# Fitting a minibinder to a streptococcal DUF5082 protein

The surface we are looking at is a mostly helical stretch of a DUF5082 domain-containing protein from Streptococcus. Leucines and isoleucines form a greasy strip along it, bordered by many lysines and a few acidic side chains.

Here is the target: MASYEKLRALSQALYNATAEVTRLGGEISKLKAIHKKLKNKSTAIDYVVTLSENIAGEKYDDEKEQEKKDLDSLRQIILKKKREILSLLNTKIQNLEADLETAKDVESNARDALNTALAS

And here is the starting design, an 89-residue minibinder: SSEELYEANEDFKEKVESFVEKVKKLDKSDKEAVEELKSEFKELLEIAKELDKKMDEEFDIDSLESVEAIIIFLLAGEDLPQAGIEILQ

In silico complex, binder last:
């Protein structure tokens, strides 16, 4: 049986590793829920595109052309930002999933080390 | 900062909500009211452009406040174009 100080250190390492696995899993779940909500809210942007085309079909003067440009500019800002945040969320989730895999390996190694020390 | 980004987008959301309510009550035969709201829409569009740039500069994916700020922007941004179309029709 390894020393008390050694066993206490190994137990703490296992506890810390298990806590990190839990933390990462929770963060991943939270970010996936956010990504899903944003992806499912695309209907309003499609509606704006349709109405913008209807305004263009009623073309008359330079003021109406500028109003169409202003609506199109706003649409592009919204679409670009939505695409950017969805991409950033995907990248963050992928990175956290890799970190989770690493944390699970650390946990497995800490468990094996503790079990080995207990058997000796 | 993520807190400043969040507060700026909350202020934008409030302005958009106020604008949307004015559009709902708009009497389109009141040409002065229509022109006032068109001017307000252009002002809100400029704020949206500034927030887009601010988000590009200050966004932090590791901050839930930053993520929430962009969600607030996107939700407000969906309401604003529809209200703008109502004025222009």
């Amino acid at each position: 049986m390894a020393s008390y100080e050694k066993l206490r250190a190994l137990s703490q390492a296992l506890y810390n590793a298990t806590a990190e696995v839990t933390r990462l899993g929770g963060e991943i779940s939270k970010l996936k829920a956010i990504h899903k909500k944003l992806k499912n809210k695309s209907t309003a942007i499609d509606y704006v595109v349709t109405l913008s085309e209807n305004i263009a079909g009623e073309k008359y003067d330079d003021e109406k052309e500028q109003e169409k440009k202003d609506l199109d500019s706003l649409r592009q800002i919204i679409l670009k930002k939505k695409r950017e945040i969805l991409s950033l969320l995907n990248t963050k989730i992928q990175n956290l999933e890799a970190d989770l895999e690493t944390a699970k390996d650390v946990e497995s190694n800490a468990r094996d080390a503790l079990n080995t020390a207990l058997a000796s | 900062s993520s807190e400043e980004l969040y507060e700026a987008n909350e202020d934008f959301k409030e302005k958009v909500e106020s604008f949307v309510e004015k559009v709902k009550k708009l009497d389109k035969s009141d040409k002065e009211a229509v022109e006032e709201l068109k001017s307000e829409f252009k002002e809100l569009l400029e704020i949206a452009k500034e927030l887009d740039k601010k988000m590009d500069e200050e966004f932090d994916i590791d901050s839930l406040e930053s993520v929430e700020a962009i969600i607030i922007f996107l939700l407000a941004g969906e309401d604003l174009p529809q209200a703008g179309i109502e004025i222009l029709q």

Every structure and every verdict on binding that follows was computed, and none was measured.

The binder covered the strip with its second and third helices and the loop between them. Each candidate carried one or two binder mutations and was compared with the parent, the best design up to that point.

## 1. F41M

We begin on the binder's second helix, where F41 rested against target L71 and L74. Methionine was predicted to be harmless but no improvement, so the parent stayed.

M41 reached only target L71, while binder L88 picked up target K68. A flexible hydrophobic side chain apparently could stand in for the ring.

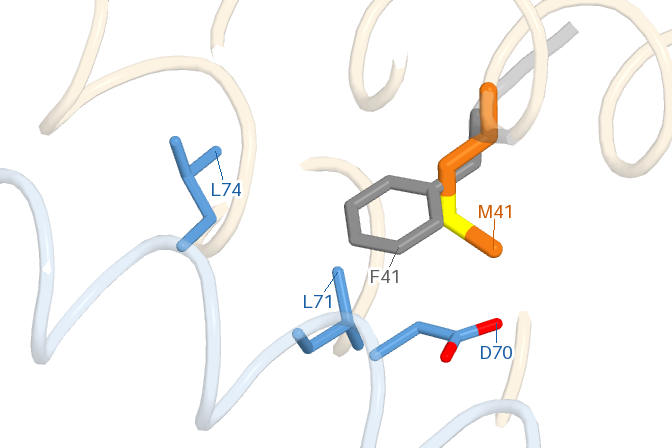
F41M, with the old side chain in gray, the new one in orange, and target D70, L71 and L74 in blue. These views use one predicted model apiece and draw its polar contacts as dashes; the description keeps to bonds found in a majority of the models.

## 2. P81T

In the third helix, binder P81 lay against target V48, L74 and I78. With threonine there, predicted binding was stronger, and this candidate became the parent.

T81 only grazed those residues, though binder I85 gained a contact with target Y47. Proline cannot donate a backbone hydrogen bond, so replacing it may have let the helix settle more comfortably.

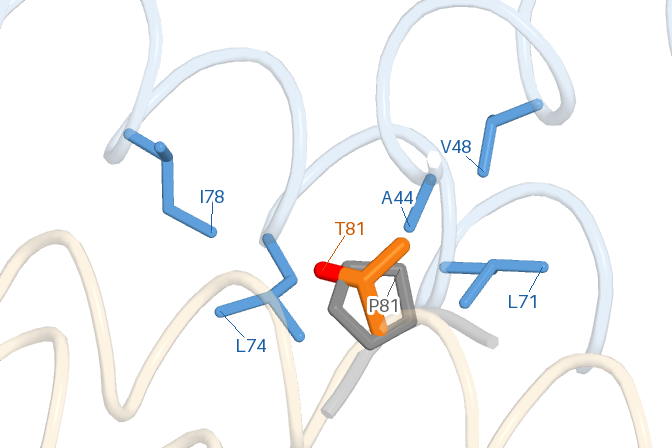
P81T among target A44, V48, L71, L74 and I78.

## 3. F41K/L74W

Binder F41 now touched target D70, L71 and L74, while the binder's own L74, in the third helix, met target I78, K81 and K82. Changing them to lysine and tryptophan gave a candidate that underperformed in silico and was dropped.

The new lysine formed a salt bridge with target E67, and binder K38 lost its bridge to that residue. The tryptophan lay against target L38, K41, I78 and K82. Lost hydrophobic cover, added bulk or both could have been responsible.

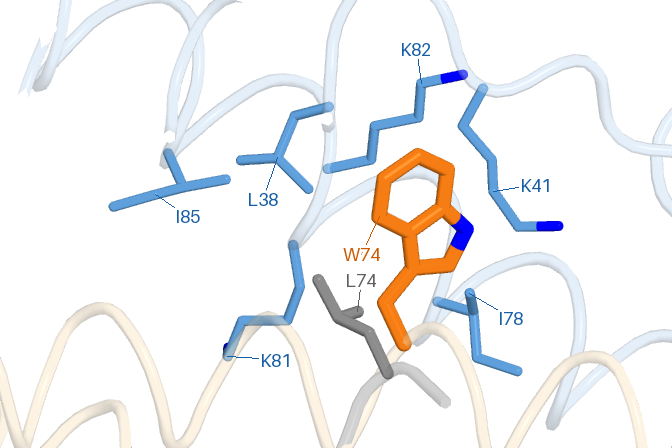
L74W with target L38, K41, I78, K81, K82 and I85.

## 4. I70A/L74I

A turn apart on the third helix, binder I70 contacted target K81 and I85, and binder L74 contacted target I78, K81 and K82. Alanine at 70 with isoleucine at 74 was predicted to stabilize the complex, and both were carried forward.

A70 kept target I85, and I74 reached target L38, K81, K82 and I85. Salt bridges also appeared from binder E78 to target K82 and from binder D79 to target K41. The reshaped helix face may have seated better, but we cannot credit either mutation alone.

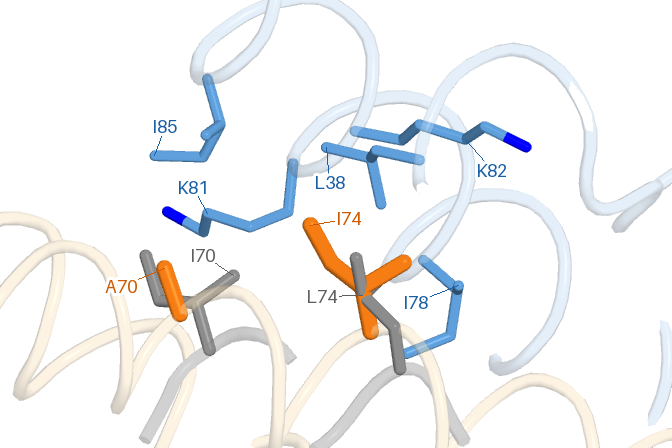
I70A/L74I beside target L38, I78, K81, K82 and I85.

## 5. L45Q

Back on the second helix, binder L45 leaned on target D70 and L74. Glutamine left predicted binding about the same and was not kept.

Q45 held both contacts and added a hydrogen bond to the backbone of target D70. A polar group must shed water to make such a bond, which may be why it brought no net gain.

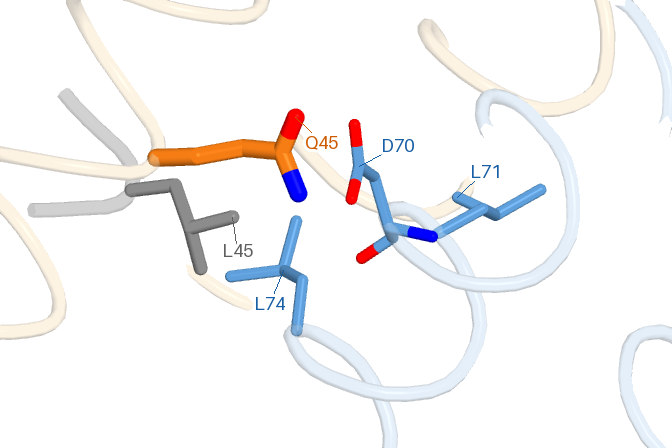
L45Q near target D70, L71 and L74.

## 6. E68K/E78S

This candidate replaced two glutamates in the third helix. Binder E68 had no consistent partner, whereas E78 touched target K41 and paired with target K82. The change was predicted to be harmless, and the parent stood.

The new lysine found no lasting partner either. S78 met target T43, and the salt bridges to target K82 and K41 both disappeared, suggesting that neither was essential.

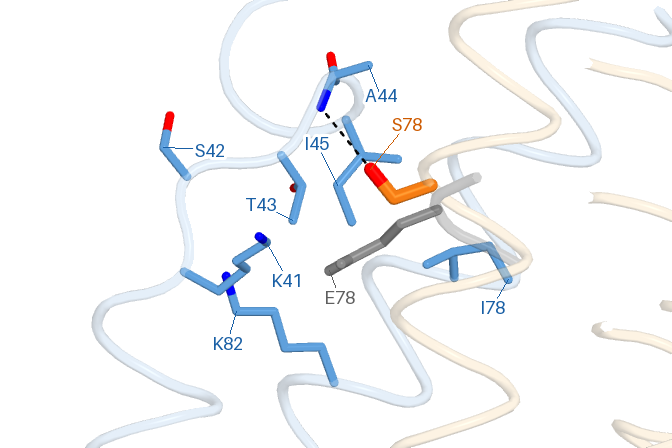
E78S with target K41, S42, T43, A44, I45, I78 and K82.

## 7. I74W

Binder I74 sat among target L38, K81, K82 and I85. With tryptophan as the only mutation, the design was less likely to bind, by the model, so isoleucine stayed.

W74 retained only target L38 and K82. Binder V67 and I71 both lost target I34, and binder E78 lost its salt bridge. The large ring probably shifted the third helix, disturbing contacts well beyond its own position.

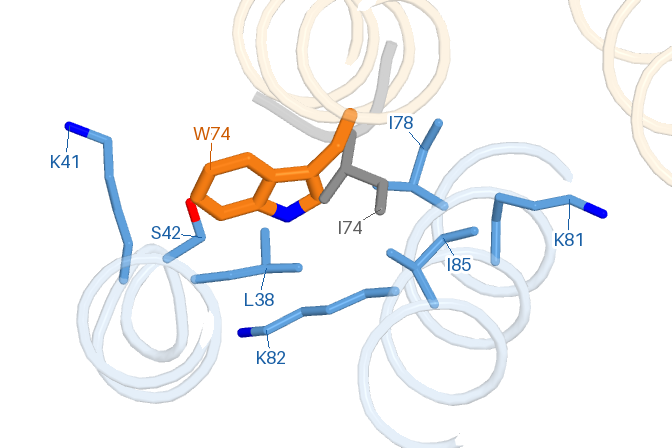
I74W amid target L38, K41, S42, I78, K81, K82 and I85.

## 8. K49F/L75Y

Binder K49, on the second helix, only brushed target S73 and I77, while binder L75, on the third, rested on target K41. A candidate with aromatic rings at both positions performed on a par with the parent in silico and was set aside.

F49 settled against target S73 and I77. Y75 touched target K37 and K41 and hydrogen-bonded to the K37 backbone. Binder I74, however, lost target I85, so gains at the rim may have been offset at the center.

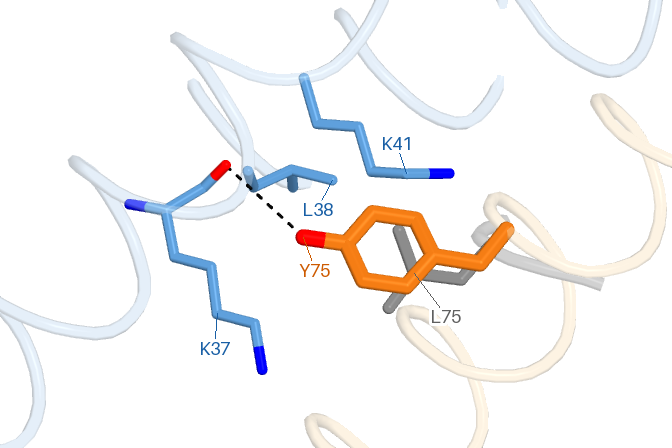
L75Y alongside target K37, L38 and K41.

## 9. K49H

Here binder K49, with its glancing contacts to target S73 and I77, became histidine. The design was neither more nor less likely to bind, by the model, and lysine remained.

H49 hydrogen-bonded to target S73 and lay against target I77. Together with the phenylalanine variant, this suggested that closer contact at this edge was worth little.

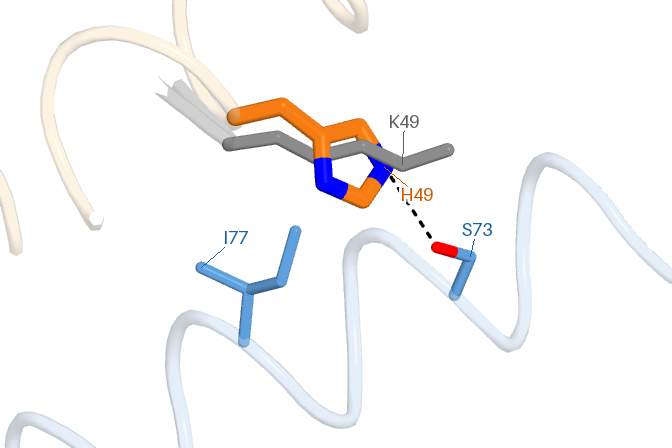
K49H facing target S73 and I77.

## 10. L64I

Near the start of the third helix, binder L64 skimmed target K30, L31 and I34. Isoleucine was predicted to be neutral, leaving the parent in place.

I64 made only a light contact with target I34. With so little engagement either way, the branching of the side chain probably mattered little.

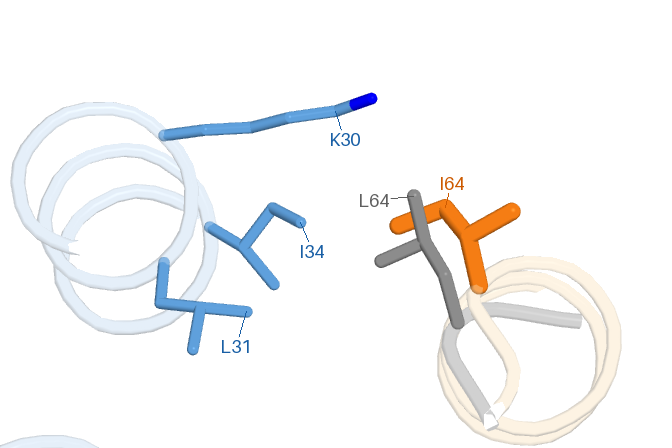
L64I near target K30, L31 and I34.

## 11. I61V/I74V

Two binder isoleucines each lost a carbon: I61 in the loop, which touched target L88, L89 and K92, and I74, which touched target L38, K81, K82 and I85. Predicted binding was weaker, and the pair was discarded.

V61 held only target L88, V74 no longer reached target I85, and binder I71 lost target L38. Valine seemed too short at one or both sites, though this candidate could not tell us which.

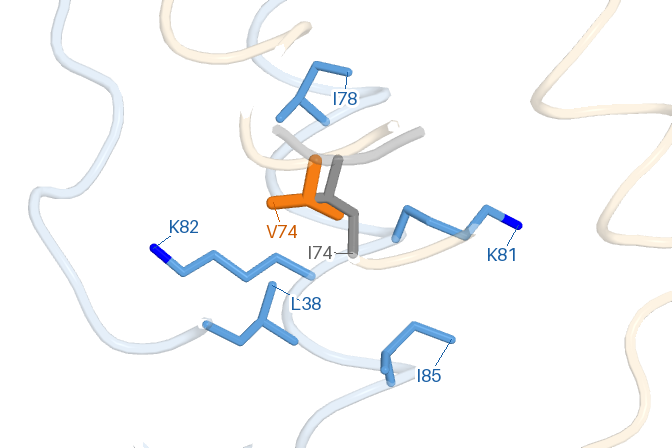
I74V with target L38, I78, K81, K82 and I85.

## 12. E78A

Binder E78, lying against target K41 and bridged to target K82, was cut back to alanine. Predicted binding was essentially unchanged, and the parent kept its glutamate.

A78 traded those interactions for a contact with target I45. As with serine, the salt bridge looked dispensable, perhaps because water competes well for exposed charges.

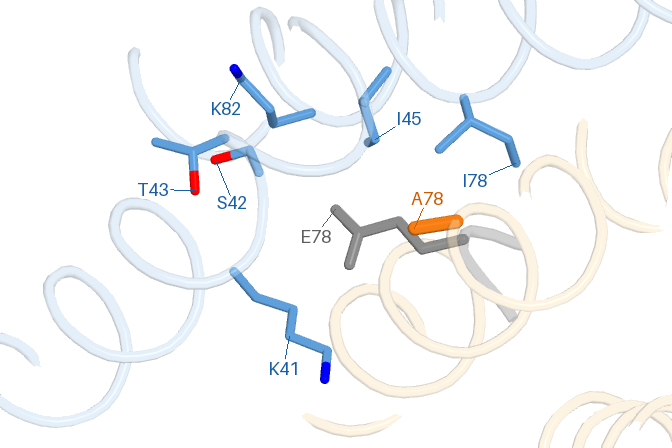
E78A with target K41, S42, T43, I45, I78 and K82.

## 13. I71A

Binder I71, which met target I34 and L38 from the third helix, was also cut back to alanine. This candidate outperformed the parent in silico and took its place.

A71 touched only target L38, but binder L75, one turn along, gained target K37 and L38. A smaller side chain may have let the helix approach closely enough for its neighbor to engage.

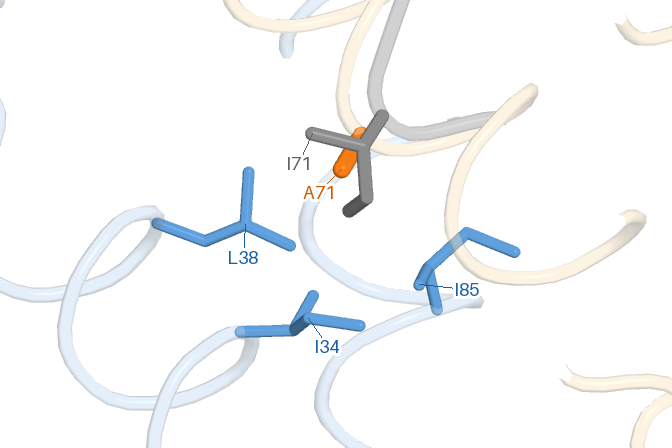
I71A opposite target I34, L38 and I85.

## 14. E35Q/F73M

On the second helix, binder E35 sat near the like-charged target E63, and on the third, binder F73 covered target I77, I78 and K81. Glutamine and methionine together were predicted neither to stabilize nor to destabilize the complex, and they were not adopted.

Q35 removed the like-charge pairing but hardly met target E63, and M73 only grazed the ring's three partners. A gain and a loss might have cancelled, or both changes might have been minor.

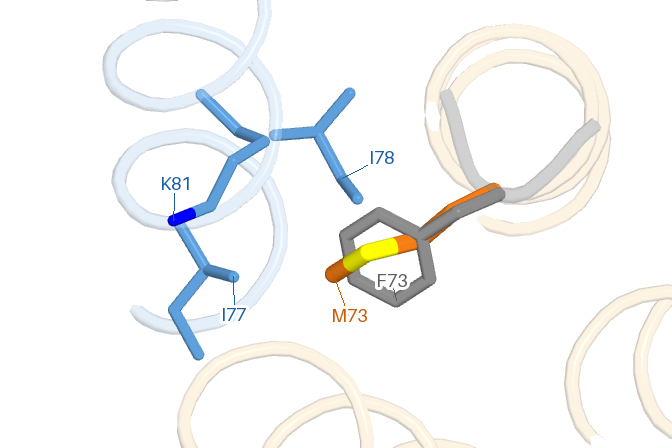
F73M beside target I77, I78 and K81.

## 15. I74W/Q82F

Binder I74 still contacted target L38, K81, K82 and I85, and further along the helix, binder Q82 just reached target I45. Tryptophan and phenylalanine at these positions were predicted to be severely harmful, and the parent was retained.

W74 touched target L38, K41, I45, I78 and K82, and F82 touched target A44, Y47 and V48. Binder L75 lost target L38, and binder E78 lost its salt bridge. With so much new contact, those losses hardly explained the size of the drop. Crowding by tryptophan would fit the earlier candidates, but phenylalanine may have contributed too.

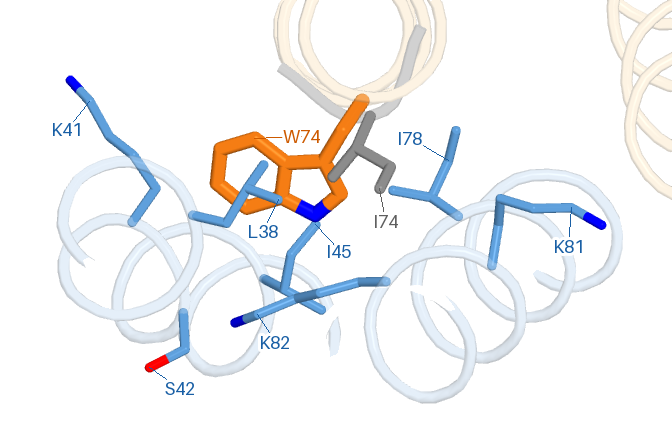
I74W among target L38, K41, S42, I45, I78, K81 and K82.

## 16. I61L/G77N

In the loop, binder I61 lay on target L88, L89 and K92, while binder G77, in the third helix, scarcely met target L74 and I78. Leucine at 61 with asparagine at 77 was predicted to destabilize the complex, so neither was kept.

L61 lost target L89. N77 pressed against target L74 and I78, and binder F73 lost target I78. The cause could have been a poorer fit in the loop, a polar amide on the greasy strip, or both.

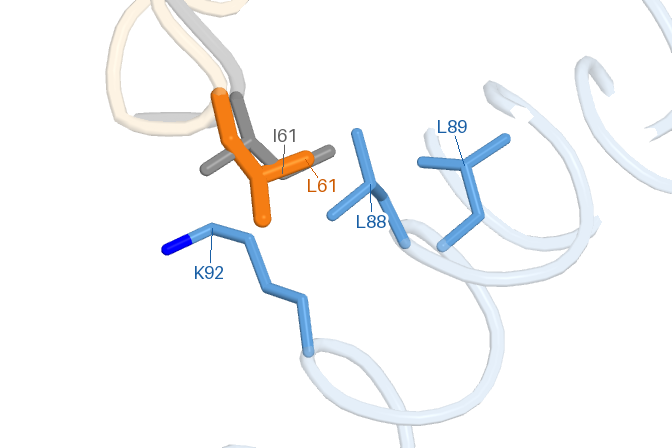
I61L with target L88, L89 and K92.

## What this target wants from a binder

The best design was candidate 13, which carried I70A/I71A/L74I/P81T. Its predicted binding was far stronger than that of the starting design, and its interface was modelled with confidence.

Here is its sequence: SSEELYEANEDFKEKVESFVEKVKKLDKSDKEAVEELKSEFKELLEIAKELDKKMDEEFDIDSLESVEAAAIFILAGEDLTQAGIEILQ

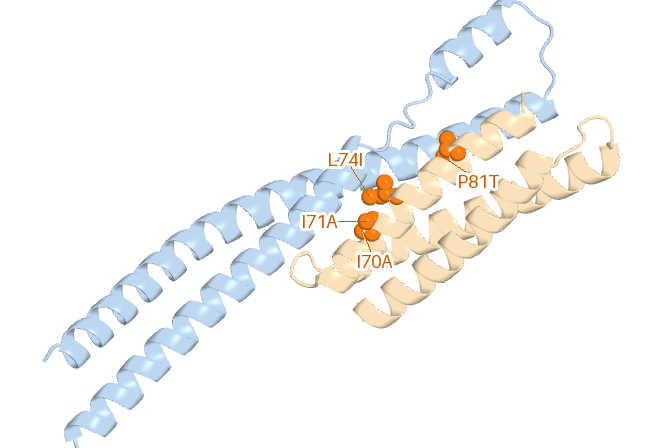
The whole final complex, with the target in pale blue, the binder in pale orange, and side chains that differ from the start as orange spheres.

The predictions favored a compact hydrophobic face on the binder's third helix: alanines at 70 and 71, isoleucine at 74 reaching target L38 and I85, and threonine over proline at 81. Around that face, binder F41 and L45 covered the area around target L71 and L74, binder F73 and L75 lay on either flank, and binder F59 and I61 held the end near target L88. These positions carried sizable hydrophobic side chains, though glutamine was tolerated at 45.

At the border, binder D52, D56, D62, E78 and D79 paired with target lysines, and binder K38 with target E67. The bridges from 78 and 79 appeared expendable, and extra hydrogen bonds at the rim brought no predicted gain.

Above all, the predictions argued against tryptophan at binder position 74. Less certainly, since they were tried only in pairs, lysine at 41, valine or leucine at 61, valine at 74, asparagine at 77 and phenylalanine at 82 were also disfavored. On this surface, the models preferred side chains sized to let the whole helix fit.